Modelled interface changes in a 63-residue minibinder against a bacterial Hsp90-ATPase-activator-like domain

The target was the bacterial Activator of Hsp90 ATPase homologue 1/2-like C-terminal domain-containing protein, possibly one domain of a longer chain. Everything reported here, structures and outcomes alike, was computed; no assay was run.

Target sequence: MSQQQSQHFAFNPAFDFAIERFIDAPPRLVWEALTKPEHIKEWYMPRQWGRVVRTELELRPGGAFSIDIAVGEGQEVPNLGCVLDVVPNERLVWTSMLFPGYRPAVFDDIPITAVMTLKAEGSGTRYVFTALHRSEADLQTNQTSGFYEGTKIAVEQFVERVEAIR

The site combined several kinds of surface. Strand residues Ile69, Val71, Val77, Pro78 and Leu80 offered a largely nonpolar face, with Glu73 and Glu76 adding negative charge nearby. A loop carried Val106, Phe107, Asp108 and Asp109. Another loop held Met45, Pro46, Gln48 and Trp49, close to a helical stretch that included Thr144, Ser145, Phe147, Glu149, Gly150 and Ile153.

Starting binder sequence: SDDDLFEAREKLEKKFRRELRKVRNSDLGPAEKRFARYKLLRRLLRAIRRMFRAYLRAERARQ

Predicted structure:
């Protein structure tokens, strides 16, 4: 199987990583957990790092994908991004290369484009989170900096959330 | 250990608060202060990420 993400951006293991889980819930419910702020706040940030304090998600190309995280006493870290593609119950794509409204981002972090896909599989859902990177060096940095581990924990928390609302 | 992680995190946050005070008290203009604060907050999150990864790897090695 070529479970490559979009038609324009075939999966490249030199630049990309993917995390896949089977979820025993139909795609509509998985989509609800993926896109509603009341659910996102429960899974987006590893509980050990901090907590979500604000979510702005506009499910349309150019819309906000912006999540503020409290990481200490009085310290809120903005995570700004832009939605690129939305196919309800099937695909959500966003990037940290852009601020909301397609405005080129200004920041020091390693950017990604995230491709989140849901495919019906029996009575459940095959969920894939794919992070696309600019280069092999960027991927290696995210794999050794804790970003990859944090993403894995967030996906585990996402599965837990879906199962809790099933 | 969980106690060591807690202490390391507190020390990190204290260092960050000092850096934030330096920016707040600097002669930078308002826009430059906002961007400097943003960069510091992103740096803090990255440091937390690295610290937590190191903790997880140490926990796995003990198993």
């Amino acid at each position: 199987m070529s479970q490559q993400q979009s038609q324009h951006f075939a999966f490249n293991p030199a630049f990309d990583f993917a995390i896949e889980r089977f979820i025993d819930a139909p795609p509509r419910l998985v989509w609800e957990a993926l896109t509603k702020p009341e659910h996102i706040k429960e899974w987006y940030m590893p509980r050990q790092w901090g907590r979500v304090v604000r979510t702005e998600l506009e499910l349309r190309p150019g819309g906000a994908f912006s999540i503020d995280i409290a990481v200490g006493e009085g310290q809120e870290v903005p995570n700004l991004g832009c939605v690129l593609d939305v196919v309800p119950n099937e695909r959500l794509v966003w990037t940290s290369m852009l601020f909301p409204g397609y405005r080129p981002a200004v920041f020091d972090d390693i950017p990604i484009t995230a491709v989140m896909t849901l495919k019906a599989e029996g009575s459940g859902t095959r969920y894939v989170f794919t992070a696309l990177h600019r280069s092999e060096a960027d991927l290696q940095t995210n794999q050794t900096s804790g970003f990859y581990e944090g993403t894995k924990i967030a996906v585990e928390q996402f599965v837990e959330r879906v199962e809790a609302i099933r | 250990s969980d106690d060591d992680l807690f202490e390391a995190r507190e020390k990190l946050e204290k260092k960050f608060r000092r850096e934030l005070r330096k920016v707040r008290n600097s002669d930078l203009g308002p826009a430059e202060k906002r961007f400097a604060r943003y960069k510091l907050l992103r740096r803090l999150l990255r440091a937390i990420r690295r610290m937590f990864r190191a903790y997880l790897r140490a926990e796995r090695a003990r198993q």

In the starting model, the binder's second helix made most of the contacts. Its Leu41, Leu44, Leu45 and Ile48 covered the target's strands, while Tyr38 met Pro78 and Phe107. Arg42 and Arg46 formed salt bridges with Asp109, and Arg53 formed one with Glu149. Phe52 lay against Gln48, Trp49 and Ile153. From the first helix, Arg9 reached Trp49 and the backbone of Gln48 and Trp49. Each trial below was compared with the running best, which at the outset was this design.

1. Trial 1 tested p.Arg46Phe, which was inferior by the score, so the starting design remained the running best. On the binder's second helix, Arg46 had formed a salt bridge with target Asp109. Phe46 lay against Ser145 instead, and binder Leu56 gained contact with Glu149. The likely reason is charge: an uncharged ring cannot replace a positive group beside an aspartate.

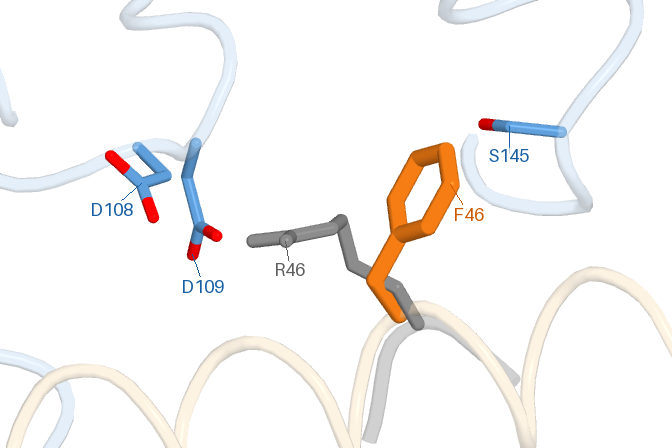
Close-up of p.Arg46Phe with target residues Asp108, Asp109 and Ser145; the old side chain is gray, the new one orange and the target's residues blue. The close-ups each come from a single predicted structure, whose polar contacts are dashed; the text counts only contacts that most of the models share.

2. Trial 2 combined p.Arg42Asn + p.Arg53Tyr, and the pair was predicted to be harmful; it was not carried forward. Arg42 had bonded to Asn79 and the Pro78 backbone and paired with Asp109, whereas Asn42 only grazed Val77, Pro78 and Asn79. Tyr53 kept Arg53's contacts with Thr144, Gly146 and Glu149 but lost the salt bridge to Glu149. Binder Arg46 picked up a salt bridge with Asp108. Loss of positive charge at both positions may have contributed, but the trial could not separate them.

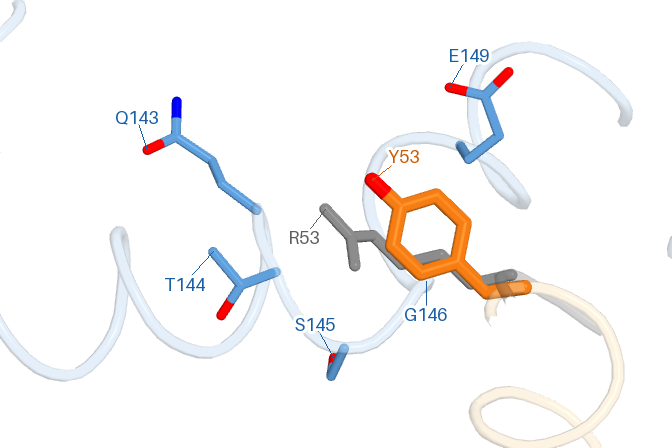
Close-up of p.Arg53Tyr with target residues Gln143, Thr144, Ser145, Gly146 and Glu149.

3. Trial 3 combined p.Glu13Leu + p.Arg50Lys, which was predicted to be harmless, and the running best stayed in place. Glu13, on the first helix, had made only marginal contact with Val71, Gly72 and Glu73; Leu13 was just as loosely placed, near Val71, Gly72 and Gln75. Lys50 kept both the backbone hydrogen bond to Ser145 and the contact with that residue. With so little altered at the interface, a level result is unsurprising.

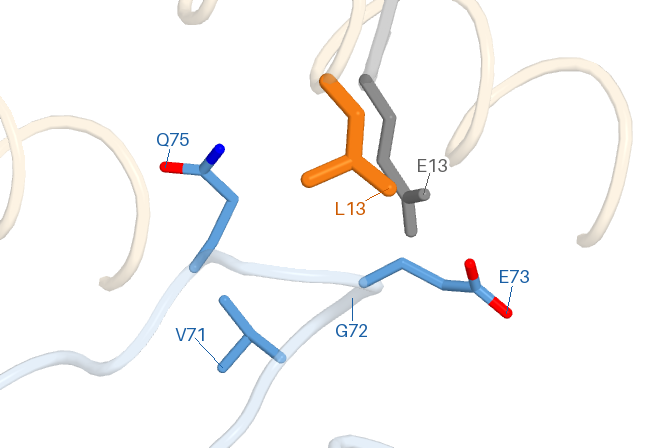
Close-up of p.Glu13Leu with target residues Val71, Gly72, Glu73 and Gln75.

4. Trial 4 combined p.Leu41Ala + p.Ile48Val. The score was essentially unchanged, and the pair was not adopted. Ala41 exchanged Leu41's contact with Val77 for one with Gln75, and Val48 kept Trp49 but lost Val71. Binder Leu45 newly reached Val71, and Arg46 gained a salt bridge with Asp108, while Phe35, Tyr38 and Arg42 each lost a contact. Both swaps shortened a nonpolar side chain without making it polar, and the gains elsewhere may have offset the losses.

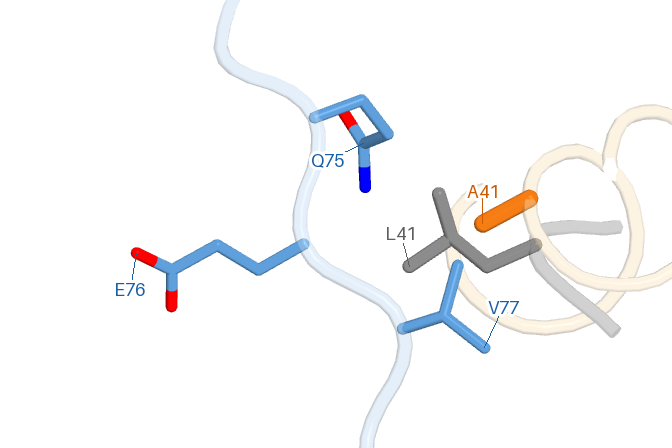
Close-up of p.Leu41Ala with target residues Gln75, Glu76 and Val77.

5. Trial 5 combined p.Arg9Gln + p.Leu41Gly, which was inferior by the score and left the running best as it was. Arg9 had hydrogen-bonded to the backbone of Gln48 and Trp49 and lain against Trp49; Gln9 merely brushed Gly72. At position 41, glycine has no side chain with which to cover Val77, and only slight contact remained. Either loss could explain the result, and the trial did not distinguish them.

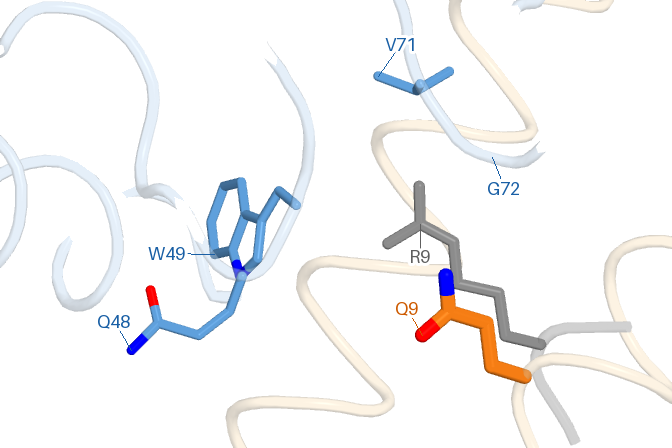
Close-up of p.Arg9Gln with target residues Gln48, Trp49, Val71 and Gly72.

6. Trial 6 tested p.Arg50Ser, which was predicted to be harmless and was not carried forward. Arg50 had touched target Ser145 with its side chain and hydrogen-bonded to it through the backbone. Ser50 lost the side-chain contact but kept the backbone bond. The modelled interface therefore seemed to need little from the side chain here.

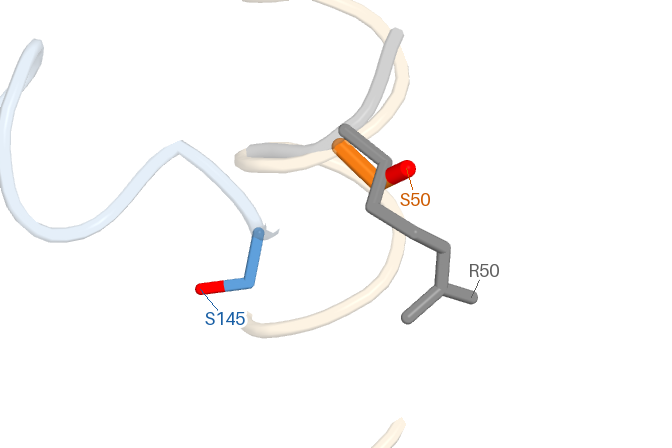
Close-up of p.Arg50Ser with target residue Ser145.

7. Trial 7 tested p.Tyr38Trp, which was far inferior by the score, so the running best was unchanged. Tyr38 had sat against Pro78 and Phe107. With Trp38, the model could not settle on a reliable placement for the binder, so there were no new contacts to interpret. The larger ring system may not have been accommodated, but the contacts cannot confirm this.

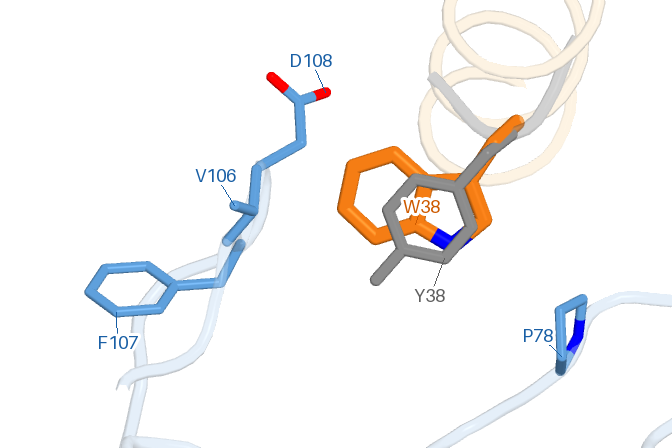
Close-up of p.Tyr38Trp with target residues Pro78, Val106, Phe107 and Asp108.

8. Trial 8 combined p.Glu13Phe + p.Phe35Asn, which was superior by the score and became the running best. Phe13 made firm contact with Val71, Gly72, Glu73 and Gln75, where Glu13 had been marginal. Asn35 still touched Val106. Binder Arg17 gained a salt bridge with Glu73 and Tyr38 reached Phe99, although Glu10 now sat near the like-charged Glu73 and Arg9 lost its bonds to the backbone of Gln48 and Trp49. Removing a negative charge near Glu73 while adding nonpolar surface may have helped, but the two swaps were not tested apart.

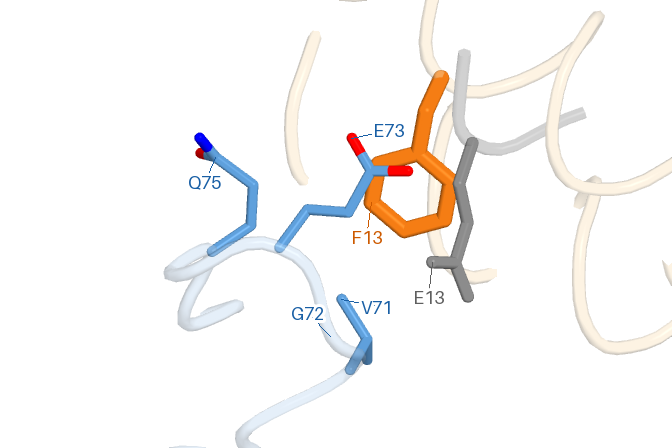
Close-up of p.Glu13Phe with target residues Val71, Gly72, Glu73 and Gln75.

9. Trial 9 combined p.Phe16Tyr + p.Phe52His and was predicted to be harmful, leaving the trial 8 design as the running best. Phe16, on the first helix, had lain against Gln75; Tyr16 held no lasting contact with the target. His52 kept Phe52's contacts with Gln48 and Trp49. Phe13 also lost Gln75. The contact loss centred on position 16, but the pairing leaves the cause open.

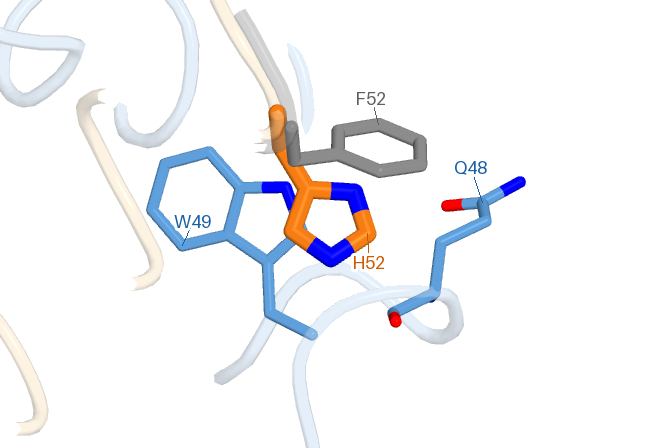
Close-up of p.Phe52His with target residues Gln48 and Trp49.

10. Trial 10 tested p.Ser1Asn, which left the score about level and was not adopted. Residue 1 lies in the loop at the binder's start, and neither Ser1 nor Asn1 held a contact with the target. Binder Arg60 gained a salt bridge with Glu149, with no clear effect on the score. A small polar swap away from the interface would be expected to matter little.

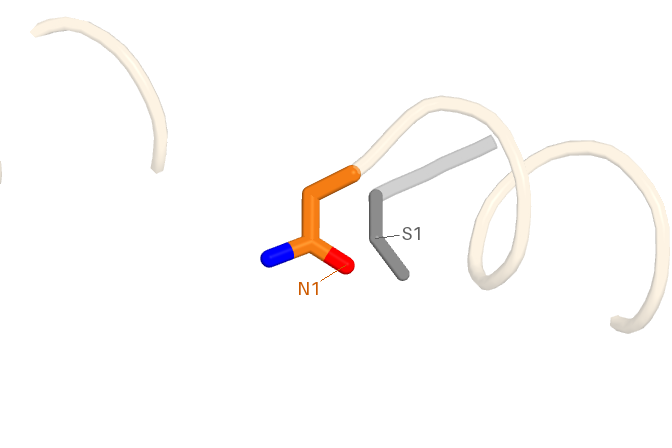
Close-up of p.Ser1Asn, with no target residue close enough to be drawn.

11. Trial 11 tested p.Arg53Phe, which was predicted to be helpful and became the running best. Arg53 had formed a salt bridge with Glu149, bonded to the Thr144 backbone and touched Thr144 and Gly146. Phe53 gave up those polar bonds but lay against Trp49, Gly146, Glu149, Gly150 and Ile153. Contact between the aromatic ring and nonpolar Trp49 and Ile153 probably outweighed the lost charge pairing.

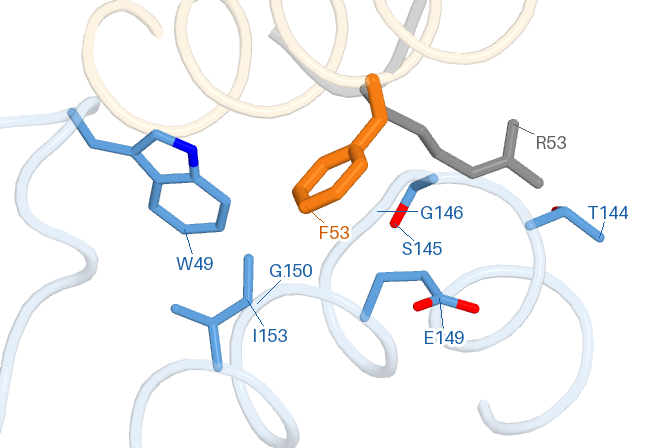
Close-up of p.Arg53Phe with target residues Trp49, Thr144, Ser145, Gly146, Glu149, Gly150 and Ile153.

12. Trial 12 combined p.Phe13Tyr + p.Arg49His, which was far inferior by the score, so the trial 11 design was retained. Tyr13 kept Phe13's contacts with Val71, Gly72 and Glu73 and added a hydrogen bond to the Val71 backbone. Arg49 had spanned Trp49, Gly146 and Phe147, but His49 kept only Trp49, and Ile48 lost Trp49. The smaller reach of His49 is a plausible cause, though not an isolated one.

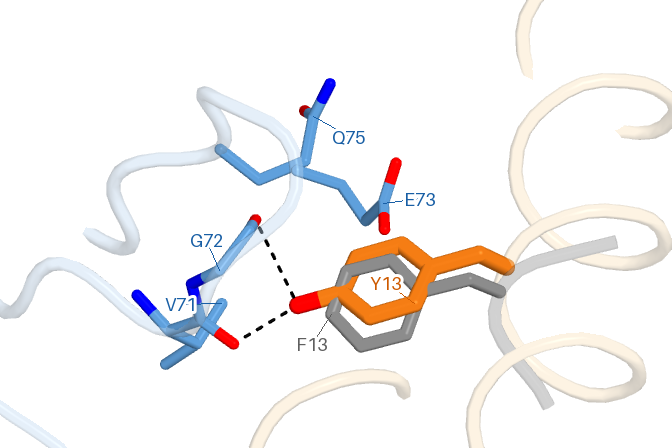
Close-up of p.Phe13Tyr with target residues Val71, Gly72, Glu73 and Gln75.

13. Trial 13 tested p.Phe13Asn, which was predicted to be harmless, and the running best was kept. Asn13 replaced Phe13's contacts with Val71, Gly72 and Glu73 with a hydrogen bond to the Val71 backbone. Phe16 lost Gln75 and Arg17 lost its salt bridge with Glu73, while Arg9 and Arg49 gained bonds to the backbone of Gln48 and Ser145. The new polar contacts may have balanced the lost ones.

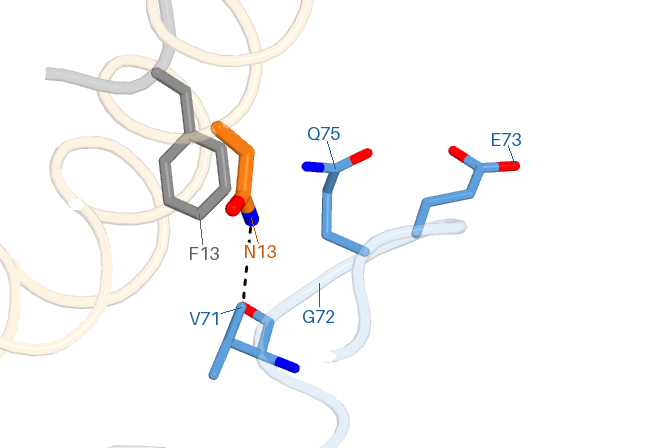
Close-up of p.Phe13Asn with target residues Val71, Gly72, Glu73 and Gln75.

14. Trial 14 combined p.Phe13Thr + p.Asn35Trp, an inferior pair by the score that was not carried forward. Thr13 barely met Val71 and Gly72, while Trp35 kept Asn35's contact with Val106. Arg17 again lost its salt bridge with Glu73, although Arg9 regained bonds to the backbone of Gln48 and Trp49. The small Thr13 covered less of the strand, but a contribution from Trp35 cannot be excluded.

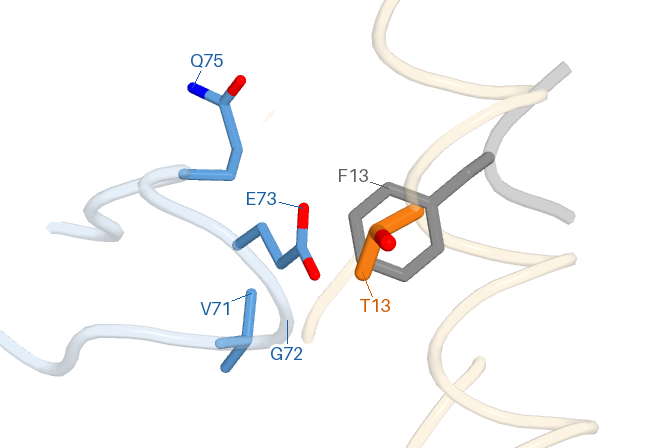
Close-up of p.Phe13Thr with target residues Val71, Gly72, Glu73 and Gln75.

15. Trial 15 combined p.Arg42Val + p.Arg50Leu and was predicted to be severely harmful; the running best did not change. Val42 lost the bonds to Asn79 and the Pro78 backbone, along with the salt bridge to Asp109, and touched only Asp108. Leu50 lay against Ser145. Arg49 formed a new salt bridge with Asp109, which evidently did not compensate. Putting a nonpolar side chain among aspartates is the likelier fault, since position 50 had tolerated serine.

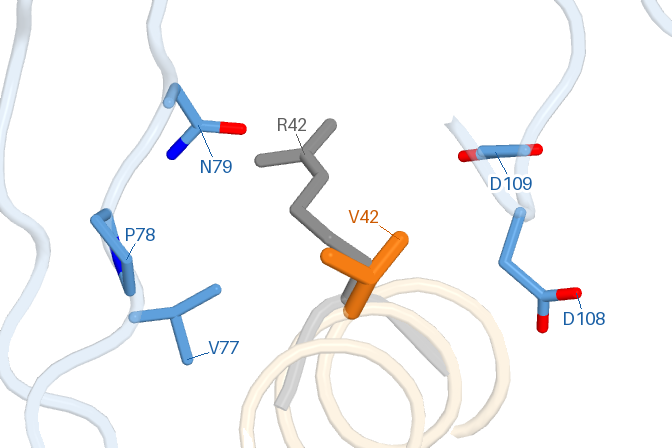
Close-up of p.Arg42Val with target residues Val77, Pro78, Asn79, Asp108 and Asp109.

16. Trial 16 combined p.Arg43Met + p.Arg49Leu, which was far inferior by the score and was set aside. Arg43 had paired with Asp108, but Met43 held no stable contact. Leu49 lost Trp49, Gly146 and Phe147, keeping only a faint touch on Met45. A lost charge pairing and a lost area of contact coincided, so their shares cannot be assigned.

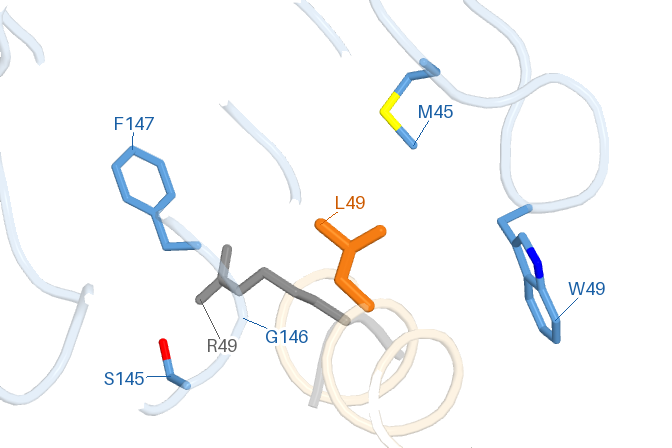
Close-up of p.Arg49Leu with target residues Met45, Trp49, Ser145, Gly146 and Phe147.

17. Trial 17 combined p.Arg49Tyr + p.Phe52His, which was superior by the score and became the running best. Tyr49 kept Trp49, Gly146 and Phe147 and added Met45 and Gly150. His52 retained Trp49 and gained a hydrogen bond to the Gln48 backbone. Arg46 reached Phe147, while Arg42 lost its bond to the Pro78 backbone. The broad aromatic contact of Tyr49 probably contributed, though the swaps were not separated.

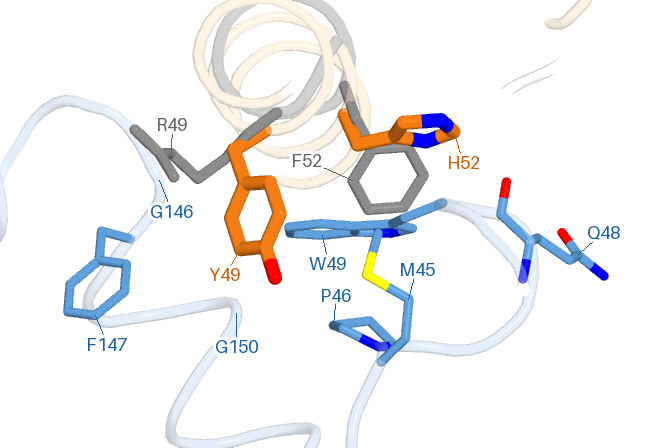
Close-up of p.Arg49Tyr + p.Phe52His with target residues Met45, Pro46, Gln48, Trp49, Gly146, Phe147 and Gly150.

The trial 17 design was the overall best and was far superior to the start by the score. It carried five swaps: p.Glu13Phe, p.Phe35Asn, p.Arg49Tyr, p.Phe52His and p.Arg53Phe.

Final binder sequence: SDDDLFEAREKLFKKFRRELRKVRNSDLGPAEKRNARYKLLRRLLRAIYRMHFAYLRAERARQ

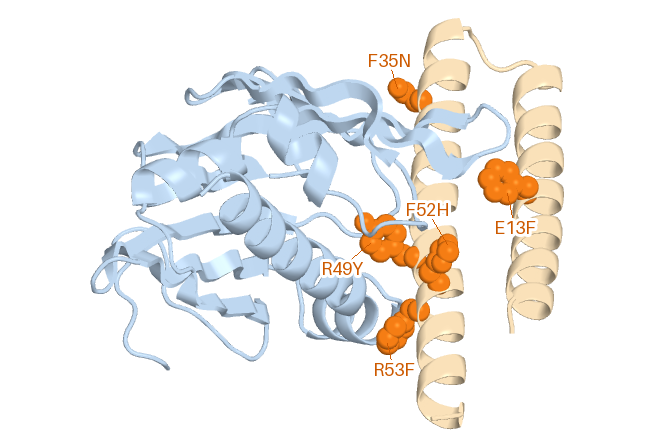
The whole final complex, with the target pale blue, the binder pale orange and the side chains that differ from the start shown as orange spheres.

What this target wants from a binder, as far as the predictions show, is a second helix with a different chemistry at each end of its contact surface. Near Asp108 and Asp109, they favor arginine at binder positions 42, 43 and 46. Losing Arg46 alone was predicted to be harmful, and every pair that removed Arg42 or Arg43 was inferior, so uncharged replacements there are best avoided.

Around Trp49, Gly146 and Gly150, the predictions favor aromatic side chains. Phe53 has the clearest support because it was tested alone; Tyr53 appeared only beside the loss of Arg42, so it remains unjudged. Tyr49 succeeded alongside His52, whereas His49 and Leu49 each appeared in far inferior pairs. His52 itself occurred in one inferior and one superior pair, so its own effect is unsettled.

Between these regions, nonpolar Leu41, Leu44, Leu45 and Ile48 cover the target's strands. Modest trimming at 41 and 48 was tolerated, but glycine at 41 appeared in an inferior pair. Tyr38 is best kept, as tryptophan there was strongly disfavored.

Other positions look more forgiving. Position 50 accepted serine, and position 13 accepted asparagine in place of phenylalanine, so Phe13 is not clearly essential. The benefit of Asn35 was never isolated. Glu10 still lies near the target's Glu73, an unfavorable pairing of like charges that no trial addressed.